Student: Which surface of the target does this binder cover? The target is a DUF2283 domain-containing protein from an unclassified Synechococcus, and the design is a 93-residue minibinder.

Target sequence: MRPFIEFDPDVDAGYIRLTTAQVQSSEEIAPGVVLDFDKENQLVGVEVLSVHRQMDSDIKMLPQEIQDYIVLLRNSVLQEQLLS

Starting binder: MSPAERLLAMLKEIAIEGDERFLDEAMGLALFGRKMVSKEKDPEAREHMVEVYLNKAMNKIERYAKETGAEFLKDPKKREDLKRYIVQIARGQ

Folding the sequences together gives this model.
């Protein structure tokens, strides 16, 4: 399943959905970065808060997979702004 | 006052003065939850999504309170009010 990206410019929050599984638990692994997991502890999605406030924040301390998803969200948000 | 206005007022009592990042992130999480819940057409899925966002918001706020030493949430009544406002927001009330 390919990621689906949701972004709300009014609240500056975005979500990258990776699977259709139901969210069982969540963990904020860094300020404004929340991971959602299913009942088998598999990543369902990544939620990013204060997206524009965080746009230039260093994320290299996060797991590489999470870095890749955050970059994907950032790029999607920037492209949506250029088209609006 | 709307549920969002009540939540913001309560978050301001929890937050260290001037901590706009916490306020923005906690409010944004709750309001984004409203959007995510509204997209679910199945009633059971909607209520599950409400619970998901209630848990996310409470986890963030409680962690913040623990890390900063805020005692606001030690009062069970205030904790229940906080939960109620978050649920109301997620339900679009």
């Amino acid at each position: 399943m390919r990621p689906f990206i949701e972004f709300d410019p009014d609240v500056d929050a975005g979500y990258i959905r990776l699977t259709t599984a139901q969210v069982q638990s969540s963990e904020e692994i860094a300020p404004g970065v929340v991971l959602d997991f299913d009942k088998e502890n598999q990543l369902v999605g990544v939620e990013v808060l204060s997206v524009h406030r965080q746009m230039d924040s260093d994320i290299k301390m996060l797991p590489q997979e999470i870095q890749d998803y955050i970059v994907l969200l950032r790029n999607s948000v920037l492209q949506e702004q250029l088209l609006s | 006052m709307s549920p969002a206005e009540r939540l913001l007022a309560m978050l301001k009592e929890i937050a260290i003065e001037g901590d706009e990042r916490f306020l923005d992130e906690a409010m944004g999480l709750a309001l984004f939850g409203r959007k995510m819940v509204s997209k679910e057409k199945d009633p059971e899925a909607r209520e599950h999504m409400v619970e998901v966002y209630l848990n996310k918001a409470m986890n963030k706020i409680e962690r913040y309170a623990k890390e900063t030493g805020a005692e606001f949430l030690k009062d069970p009544k205030k904790r229940e009010d906080l939960k109620r406002y978050i649920v109301q927001i997620a339900r679009g009330q």

Tutor: Mostly a face made of strands, against which the binder lays its second and third helices. The target offers nonpolar side chains there, including Val11, Ala13, Tyr15, Val34 and Leu49, among the acidic Glu6, Asp8, Glu28, Asp36 and Glu47. Its Gln22, Val23 and Arg53 extend the site. All structures and binding outcomes here are computed, and none is measured.

Student: Taking the starting design as the current lead, does leucine 29 to tyrosine leave binding better or worse?

Tutor: Far worse, by prediction. The binder's Leu29, on the second helix, rests against the target's Leu49. With tyrosine, the model cannot place the binder reliably, so there are no new contacts to interpret. One possibility is that the polar hydroxyl is poorly accommodated beside that nonpolar residue.

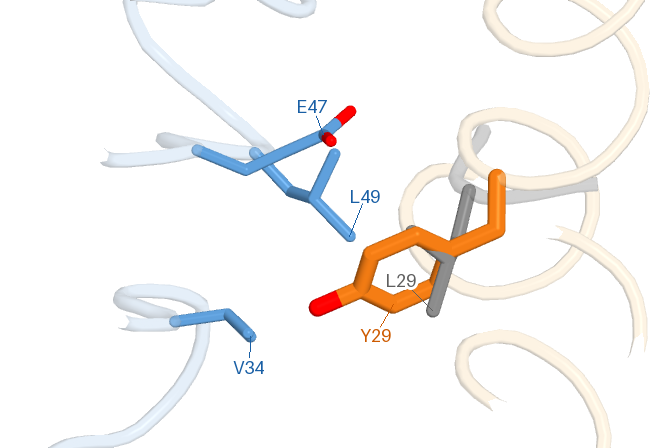
Leucine 29 to tyrosine near the target's Val34, Glu47 and Leu49, with the old side chain gray, the new one orange and target residues blue. These views use one predicted model apiece and draw its polar contacts as dashes; a bond that most other predictions lack is treated as absent in the text.

Student: After arginine 79 to lysine, does binding go down?

Tutor: No, it is predicted to go up, and this variant becomes the current lead. Position 79 lies on the binder's fourth helix, where neither side chain keeps up any contact with the target. Both are positive, and the contacts do not explain the gain.

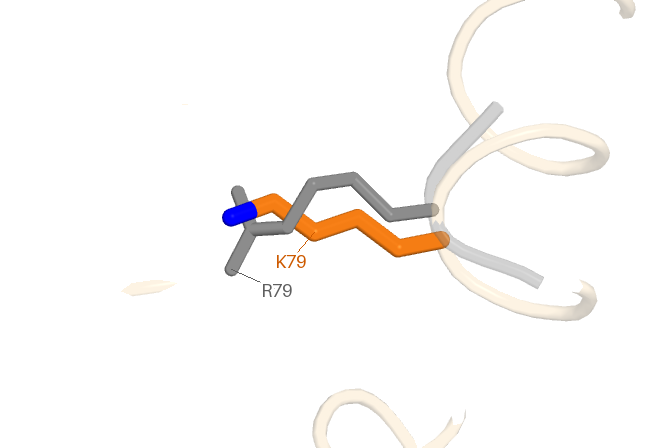
Arginine 79 to lysine, with no target residue close enough to be drawn.

Student: Will lysine 60 to histidine let the binder engage the target more strongly?

Tutor: No, much less strongly in the model. Lys60, on the binder's third helix, forms a salt bridge with the target's Glu28 and touches its Leu49. Histidine keeps a hydrogen bond to Glu28 but loses the bridge and the Leu49 contact. Elsewhere, the binder's Glu25 gains a hydrogen bond to the target's Ser50, while its Arg21 loses one to the backbone of the target's Pro31. A short, mostly neutral ring is probably a poor substitute for lysine's reach and charge.

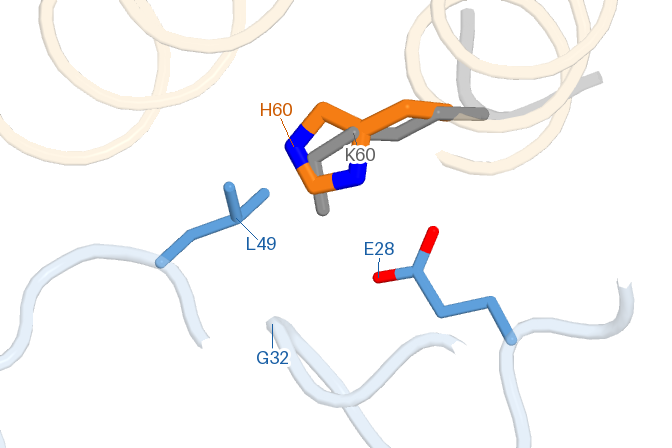
Lysine 60 to histidine, with the target's Glu28, Gly32 and Leu49.

Student: Is leucine 29 to phenylalanine, together with glutamate 51 to arginine, a favorable change?

Tutor: Yes, it is computed to be favorable, and both edits enter the current lead. Phe29 keeps leucine's contact with the target's Leu49 and also reaches its Val34, covering more nonpolar surface without tyrosine's hydroxyl. Position 51, on the third helix, has no lasting target contact before or after. The binder's Glu25 also gains a hydrogen bond to the target's Ser50, and its Phe32 loses touch with the target's Val11. This variant alone cannot divide the credit between the edits.

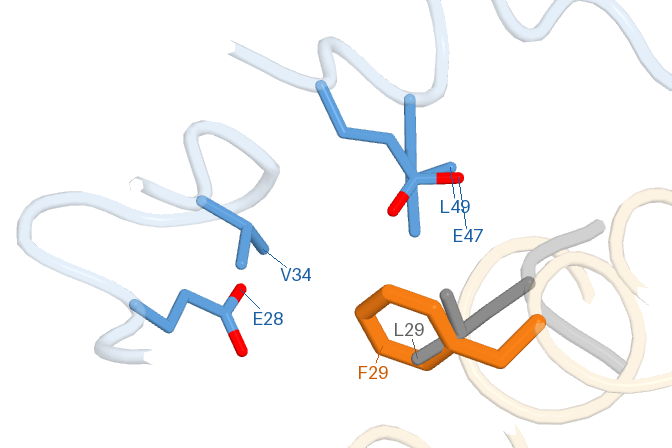
Leucine 29 to phenylalanine, with the target's Glu28, Val34, Glu47 and Leu49.

Student: Does histidine 48 to phenylalanine give better affinity than the current lead has?

Tutor: No, the predicted affinity is far poorer. The binder's His48, on the third helix, lies against the target's Gln22 and hydrogen bonds to the backbone of its Val23. Phenylalanine touches both but has no polar atom to make that bond. The hydrogen bond from the binder's Tyr53 to the target's Glu47 disappears too. This spot seems to need a polar partner as well as a ring.

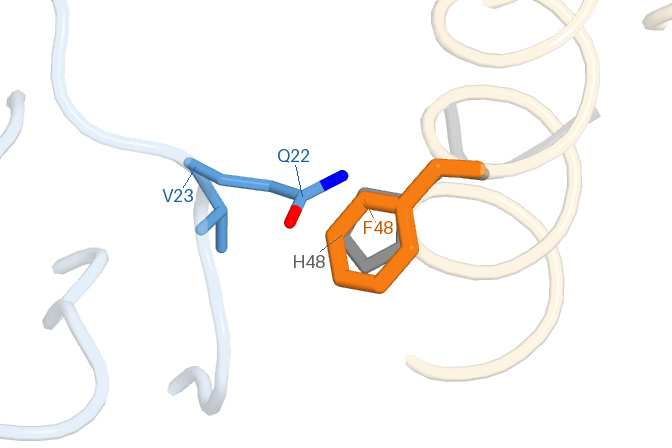
Histidine 48 to phenylalanine, with the target's Gln22 and Val23.

Student: Is the variant with glutamate 20 to tryptophan and lysine 60 to arginine better, worse or the same?

Tutor: Much worse, according to the prediction. Glu20, on the binder's second helix, only grazes the target's Arg53. Tryptophan settles against that arginine, while the binder's neighboring Arg21 loses its contact with it. Arg60 preserves the salt bridge to the target's Glu28. The bulky tryptophan may displace Arg21, or arginine may fit less well at 60, but the two effects cannot be separated.

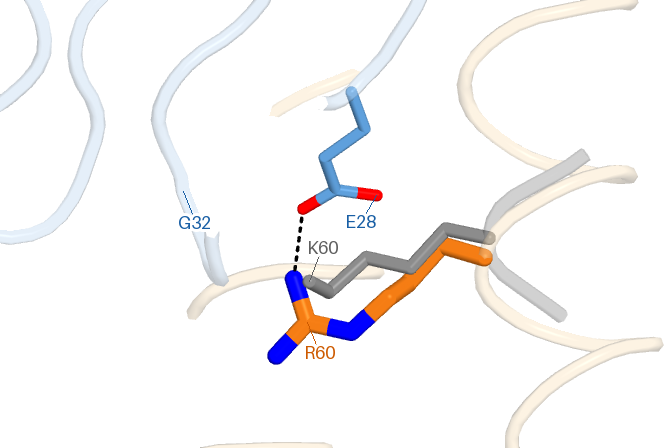
Lysine 60 to arginine, with the target's Glu28 and Gly32.

Student: Do glutamate 25 to aspartate and phenylalanine 32 to tyrosine leave binding better or worse?

Tutor: The model has it far worse. Both sit on the binder's second helix. Asp25 still touches the target's Leu49 and hydrogen bonds to its Ser50, and it no longer sits close to the like charge of its Glu28. Phe32 lies across the target's Asp8, Ala13, Gly14, Tyr15 and Glu47. Tyrosine loses Gly14, and the binder's Met36 loses the target's Tyr15. An added hydroxyl may lift the ring out of a snug seat, though the shorter acid could also be responsible.

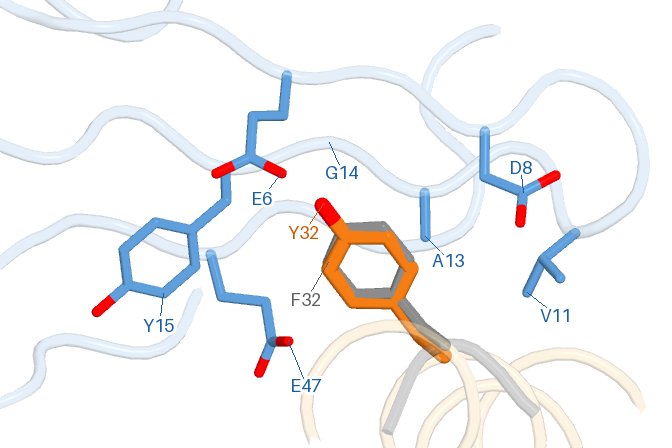
Phenylalanine 32 to tyrosine, with target residues including Asp8, Ala13, Gly14, Tyr15 and Glu47.

Student: With tyrosine 53 to leucine, does binding drop?

Tutor: Yes, it is expected to drop sharply. The binder's Tyr53, on the third helix, leans on the target's Glu47 and hydrogen bonds to it. The leucine variant yields no trustworthy bound arrangement. Leucine is shorter and has no hydroxyl, so it plausibly leaves that acid without a needed partner.

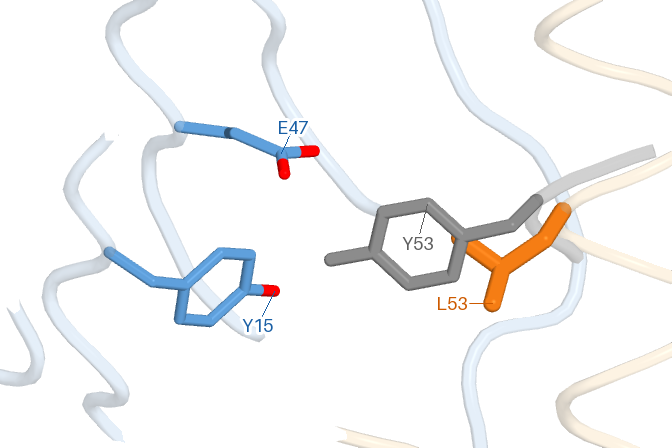
Tyrosine 53 to leucine, laid onto the earlier design's pose, with the target's Tyr15 and Glu47.

Student: Will leucine 31 to tyrosine make the binder hold on more strongly?

Tutor: No, less strongly, as modelled. Leu31, on the binder's second helix, touches Val11 in a target loop, and tyrosine does the same. The contacts therefore do not account for the loss, although a larger, more polar side chain may suit a small nonpolar partner less well.

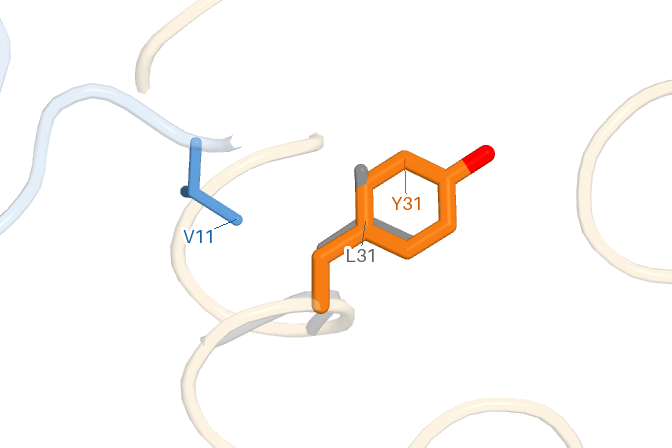
Leucine 31 to tyrosine, with the target's Val11.

Student: Is phenylalanine 29 to valine, combined with histidine 48 to leucine, favorable?

Tutor: No, it is predicted to be very unfavorable, and the binder's placement becomes uncertain. Valine is probably too short to span the target's Val34 and Leu49 as Phe29 does, and leucine cannot make His48's hydrogen bond to the backbone of the target's Val23. Either change, or both, could cause the loss.

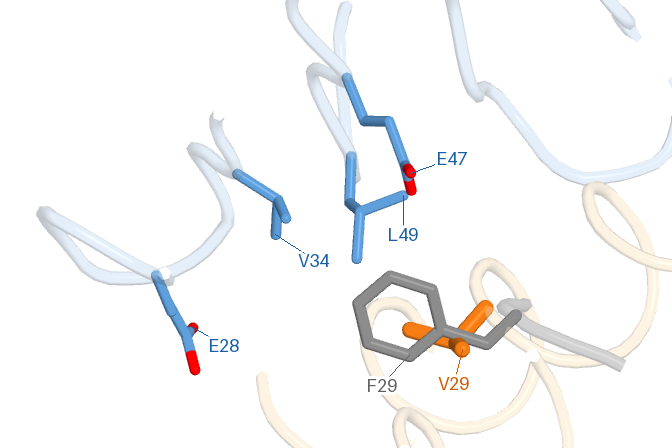
Phenylalanine 29 to valine, with the target's Glu28, Val34, Glu47 and Leu49.

Student: Does valine 52 to proline give better affinity?

Tutor: No, far poorer computed affinity. The binder's Val52 meets the target's Val23, and with proline no dependable complex emerges. Proline lacks the backbone hydrogen that a helix needs, so it likely distorts the third helix, which also carries His48, Tyr53 and Lys56.

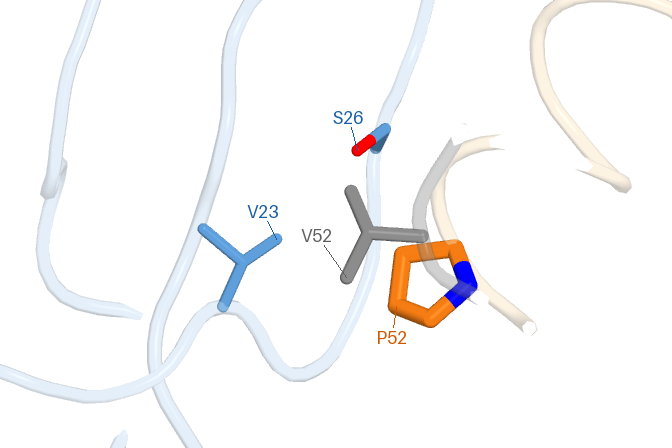
Valine 52 to proline, with the target's Val23 and Ser26.

Student: Is phenylalanine 29 to leucine better, worse or the same as the current lead?

Tutor: Worse, the prediction says. Leucine keeps the target's Leu49 but no longer reaches its Val34. The binder's Phe32 regains the target's Val11, while its Met36 loses the target's Tyr15. Because Arg51 stays in place, this variant isolates position 29 and supports a real contribution from phenylalanine, probably through its wider nonpolar coverage.

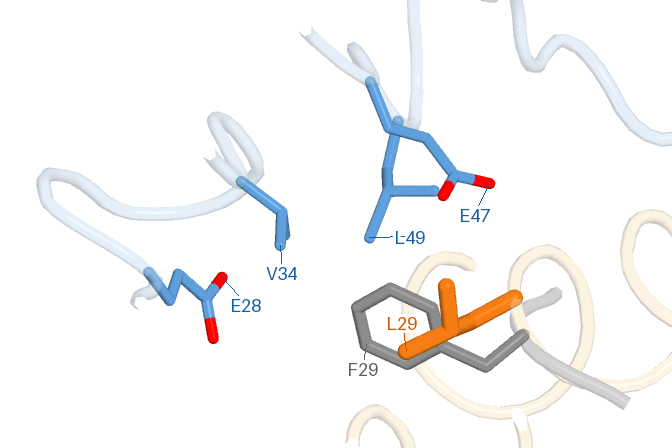
Phenylalanine 29 to leucine, with the target's Glu28, Val34, Glu47 and Leu49.

Student: Does aspartate 24 to alanine leave binding better or worse?

Tutor: Neither; predicted binding looks about equal, and the current lead keeps Asp24. That residue, on the second helix, forms a salt bridge with the target's Arg53, whereas alanine makes no lasting contact. The bridge may be worth little because water competes for both charges, or alanine's liking for helices may offset its loss.

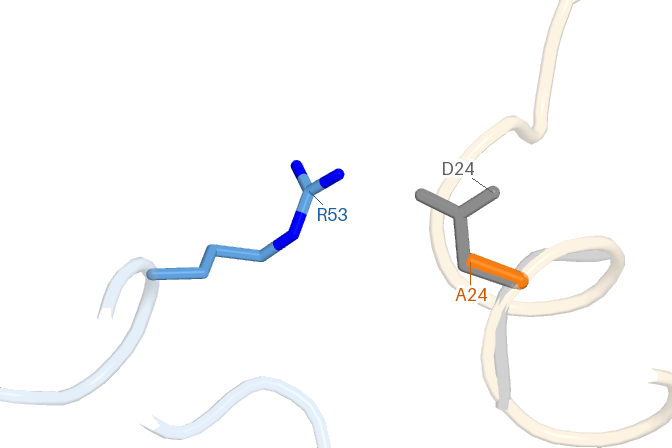
Aspartate 24 to alanine, with the target's Arg53.

Student: After lysine 56 to tyrosine, does binding go down?

Tutor: Yes, steeply in the model. The binder's Lys56, on the third helix, runs along the target's Ser26 and Val34 and forms salt bridges with its Asp36 and Glu47. The tyrosine variant cannot be positioned with confidence. A rigid, neutral ring presumably cannot replace a slender chain that delivers positive charge between acids.

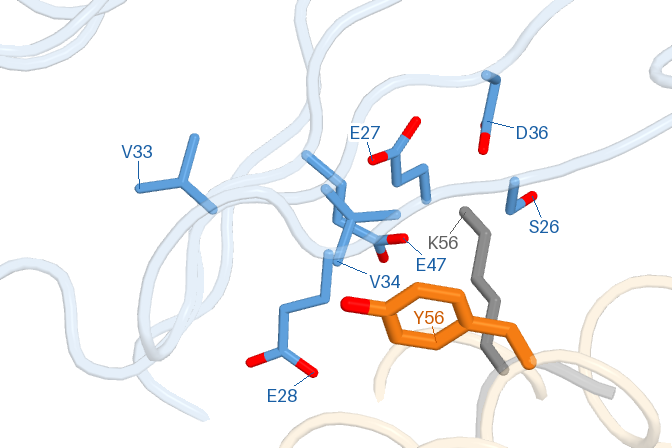
Lysine 56 to tyrosine, laid onto the earlier design's pose, with target residues including Ser26, Val34, Asp36 and Glu47.

Student: Will lysine 35 to glutamate let the binder engage more strongly?

Tutor: No, it is expected to engage much less strongly. Lys35, on the binder's second helix, touches the target's Glu6 and Asp8 and forms a salt bridge with Glu6. Glutamate gives up that bridge and puts a negative charge near Asp8, so attraction likely turns into repulsion.

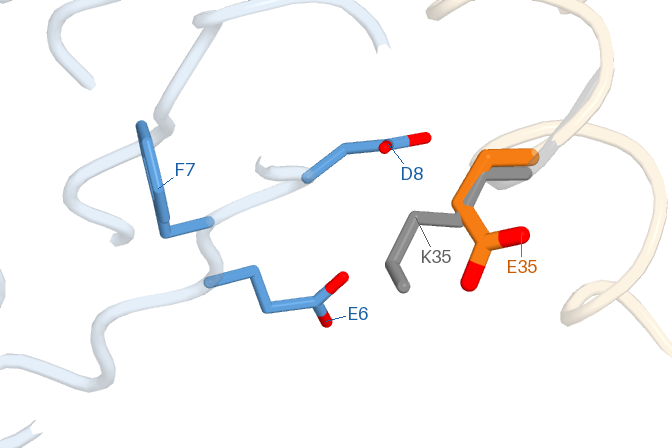
Lysine 35 to glutamate, with the target's Glu6, Phe7 and Asp8.

Student: Is methionine 36 to arginine a favorable change?

Tutor: Yes, favorable by prediction, and it joins the current lead. Met36, on the binder's second helix, rests on the target's Tyr15. Arginine keeps that contact and adds a salt bridge to the target's Glu6, though it comes near the like charge of its Arg17. The binder's Phe29 also picks up contact with the target's Glu47. A polar side chain may simply suit these charged surroundings better than methionine does.

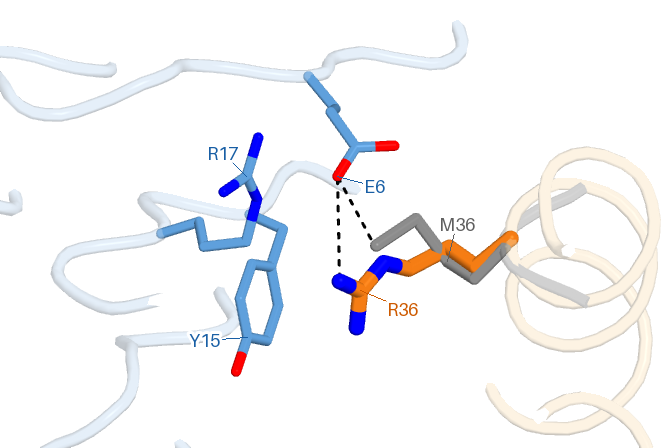
Methionine 36 to arginine, with the target's Glu6, Tyr15 and Arg17.

Student: Does arginine 36 to glutamine give better affinity?

Tutor: No, about equal predicted affinity, so Arg36 stays. Glutamine only brushes the target's Glu6 and Arg17, giving up the salt bridge and the Tyr15 contact but also escaping the like charge. Meanwhile the binder's Glu20 gains a salt bridge to the target's Arg53. These changes may cancel, and arginine's bridge to Glu6 does not appear essential.

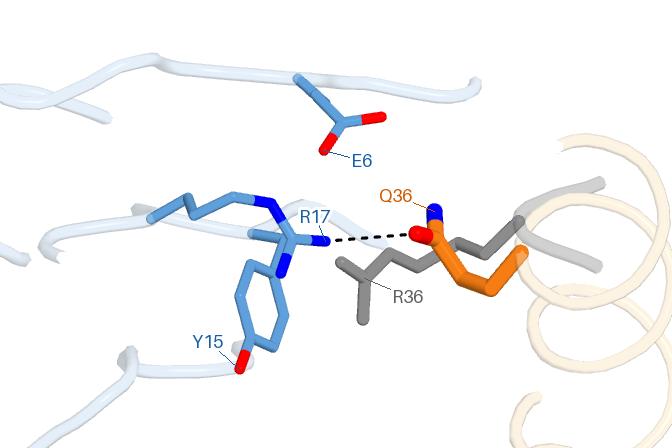
Arginine 36 to glutamine, with the target's Glu6, Tyr15 and Arg17.

Student: Is lysine 39 to tyrosine better, worse or the same?

Tutor: It is computed to be worse. Lys39, on the binder's second helix, forms a salt bridge with the target's Glu6. Tyrosine still touches Glu6, but without a positive charge it probably complements that acid less well.

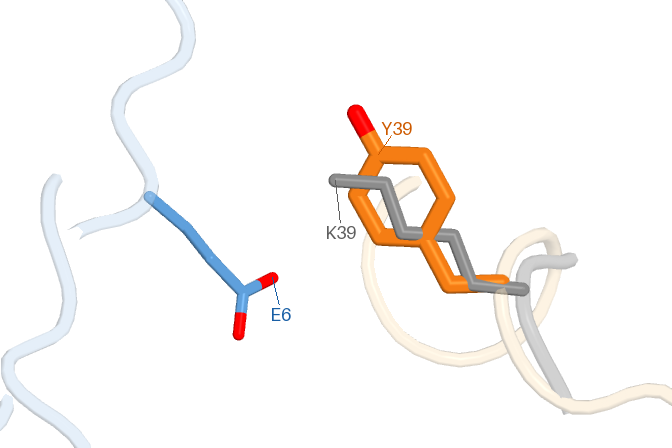
Lysine 39 to tyrosine, with the target's Glu6.

Student: Which design comes out best overall?

Tutor: The one carrying leucine 29 to phenylalanine, methionine 36 to arginine, glutamate 51 to arginine and arginine 79 to lysine. It is predicted to bind far better than the start, with a confidently modelled interface.

Final binder: MSPAERLLAMLKEIAIEGDERFLDEAMGFALFGRKRVSKEKDPEAREHMVRVYLNKAMNKIERYAKETGAEFLKDPKKKEDLKRYIVQIARGQ

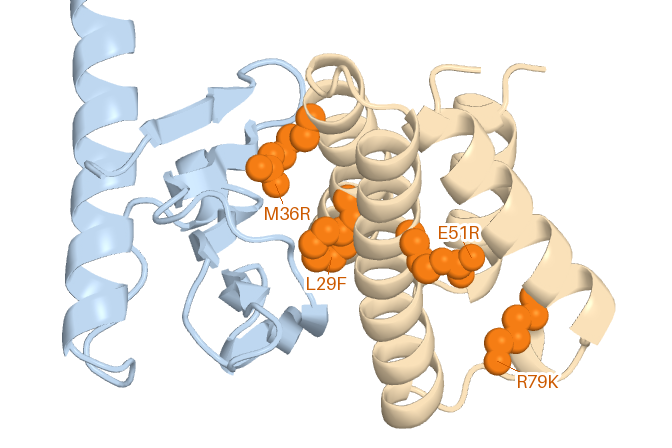
The whole final complex, with the target pale blue, the binder pale orange and the side chains that differ from the start as orange spheres.

Student: So what does this target want from a binder?

Tutor: The predictions favor a nonpolar core with well-placed polar partners around it. On the binder's second helix, that means phenylalanine at 29 across the target's Val34 and Leu49, and leucine at 31 beside its Val11. Phe32 lies over the target's Ala13, Gly14 and Tyr15, though it is never varied alone. On the third helix, they favor His48 bonding to the backbone of the target's Val23, Val52 resting beside it, and Tyr53 bonding to the target's Glu47.

The target's acids are best met by lysines: the binder's 35 and 39 toward Glu6 and Asp8, 56 toward Asp36 and Glu47, and 60 toward Glu28. Binder position 36 accepts arginine or glutamine, and the salt bridge from 24 looks dispensable. Lys79 helps for reasons the contacts do not show, and Arg51's own effect is unknown.

The predictions argue against tyrosine at binder positions 29 or 31, an acid at 35, proline within the third helix, rings in place of the lysines at 39, 56 and 60, and nonpolar replacements that remove the hydrogen bonds at 48 and 53.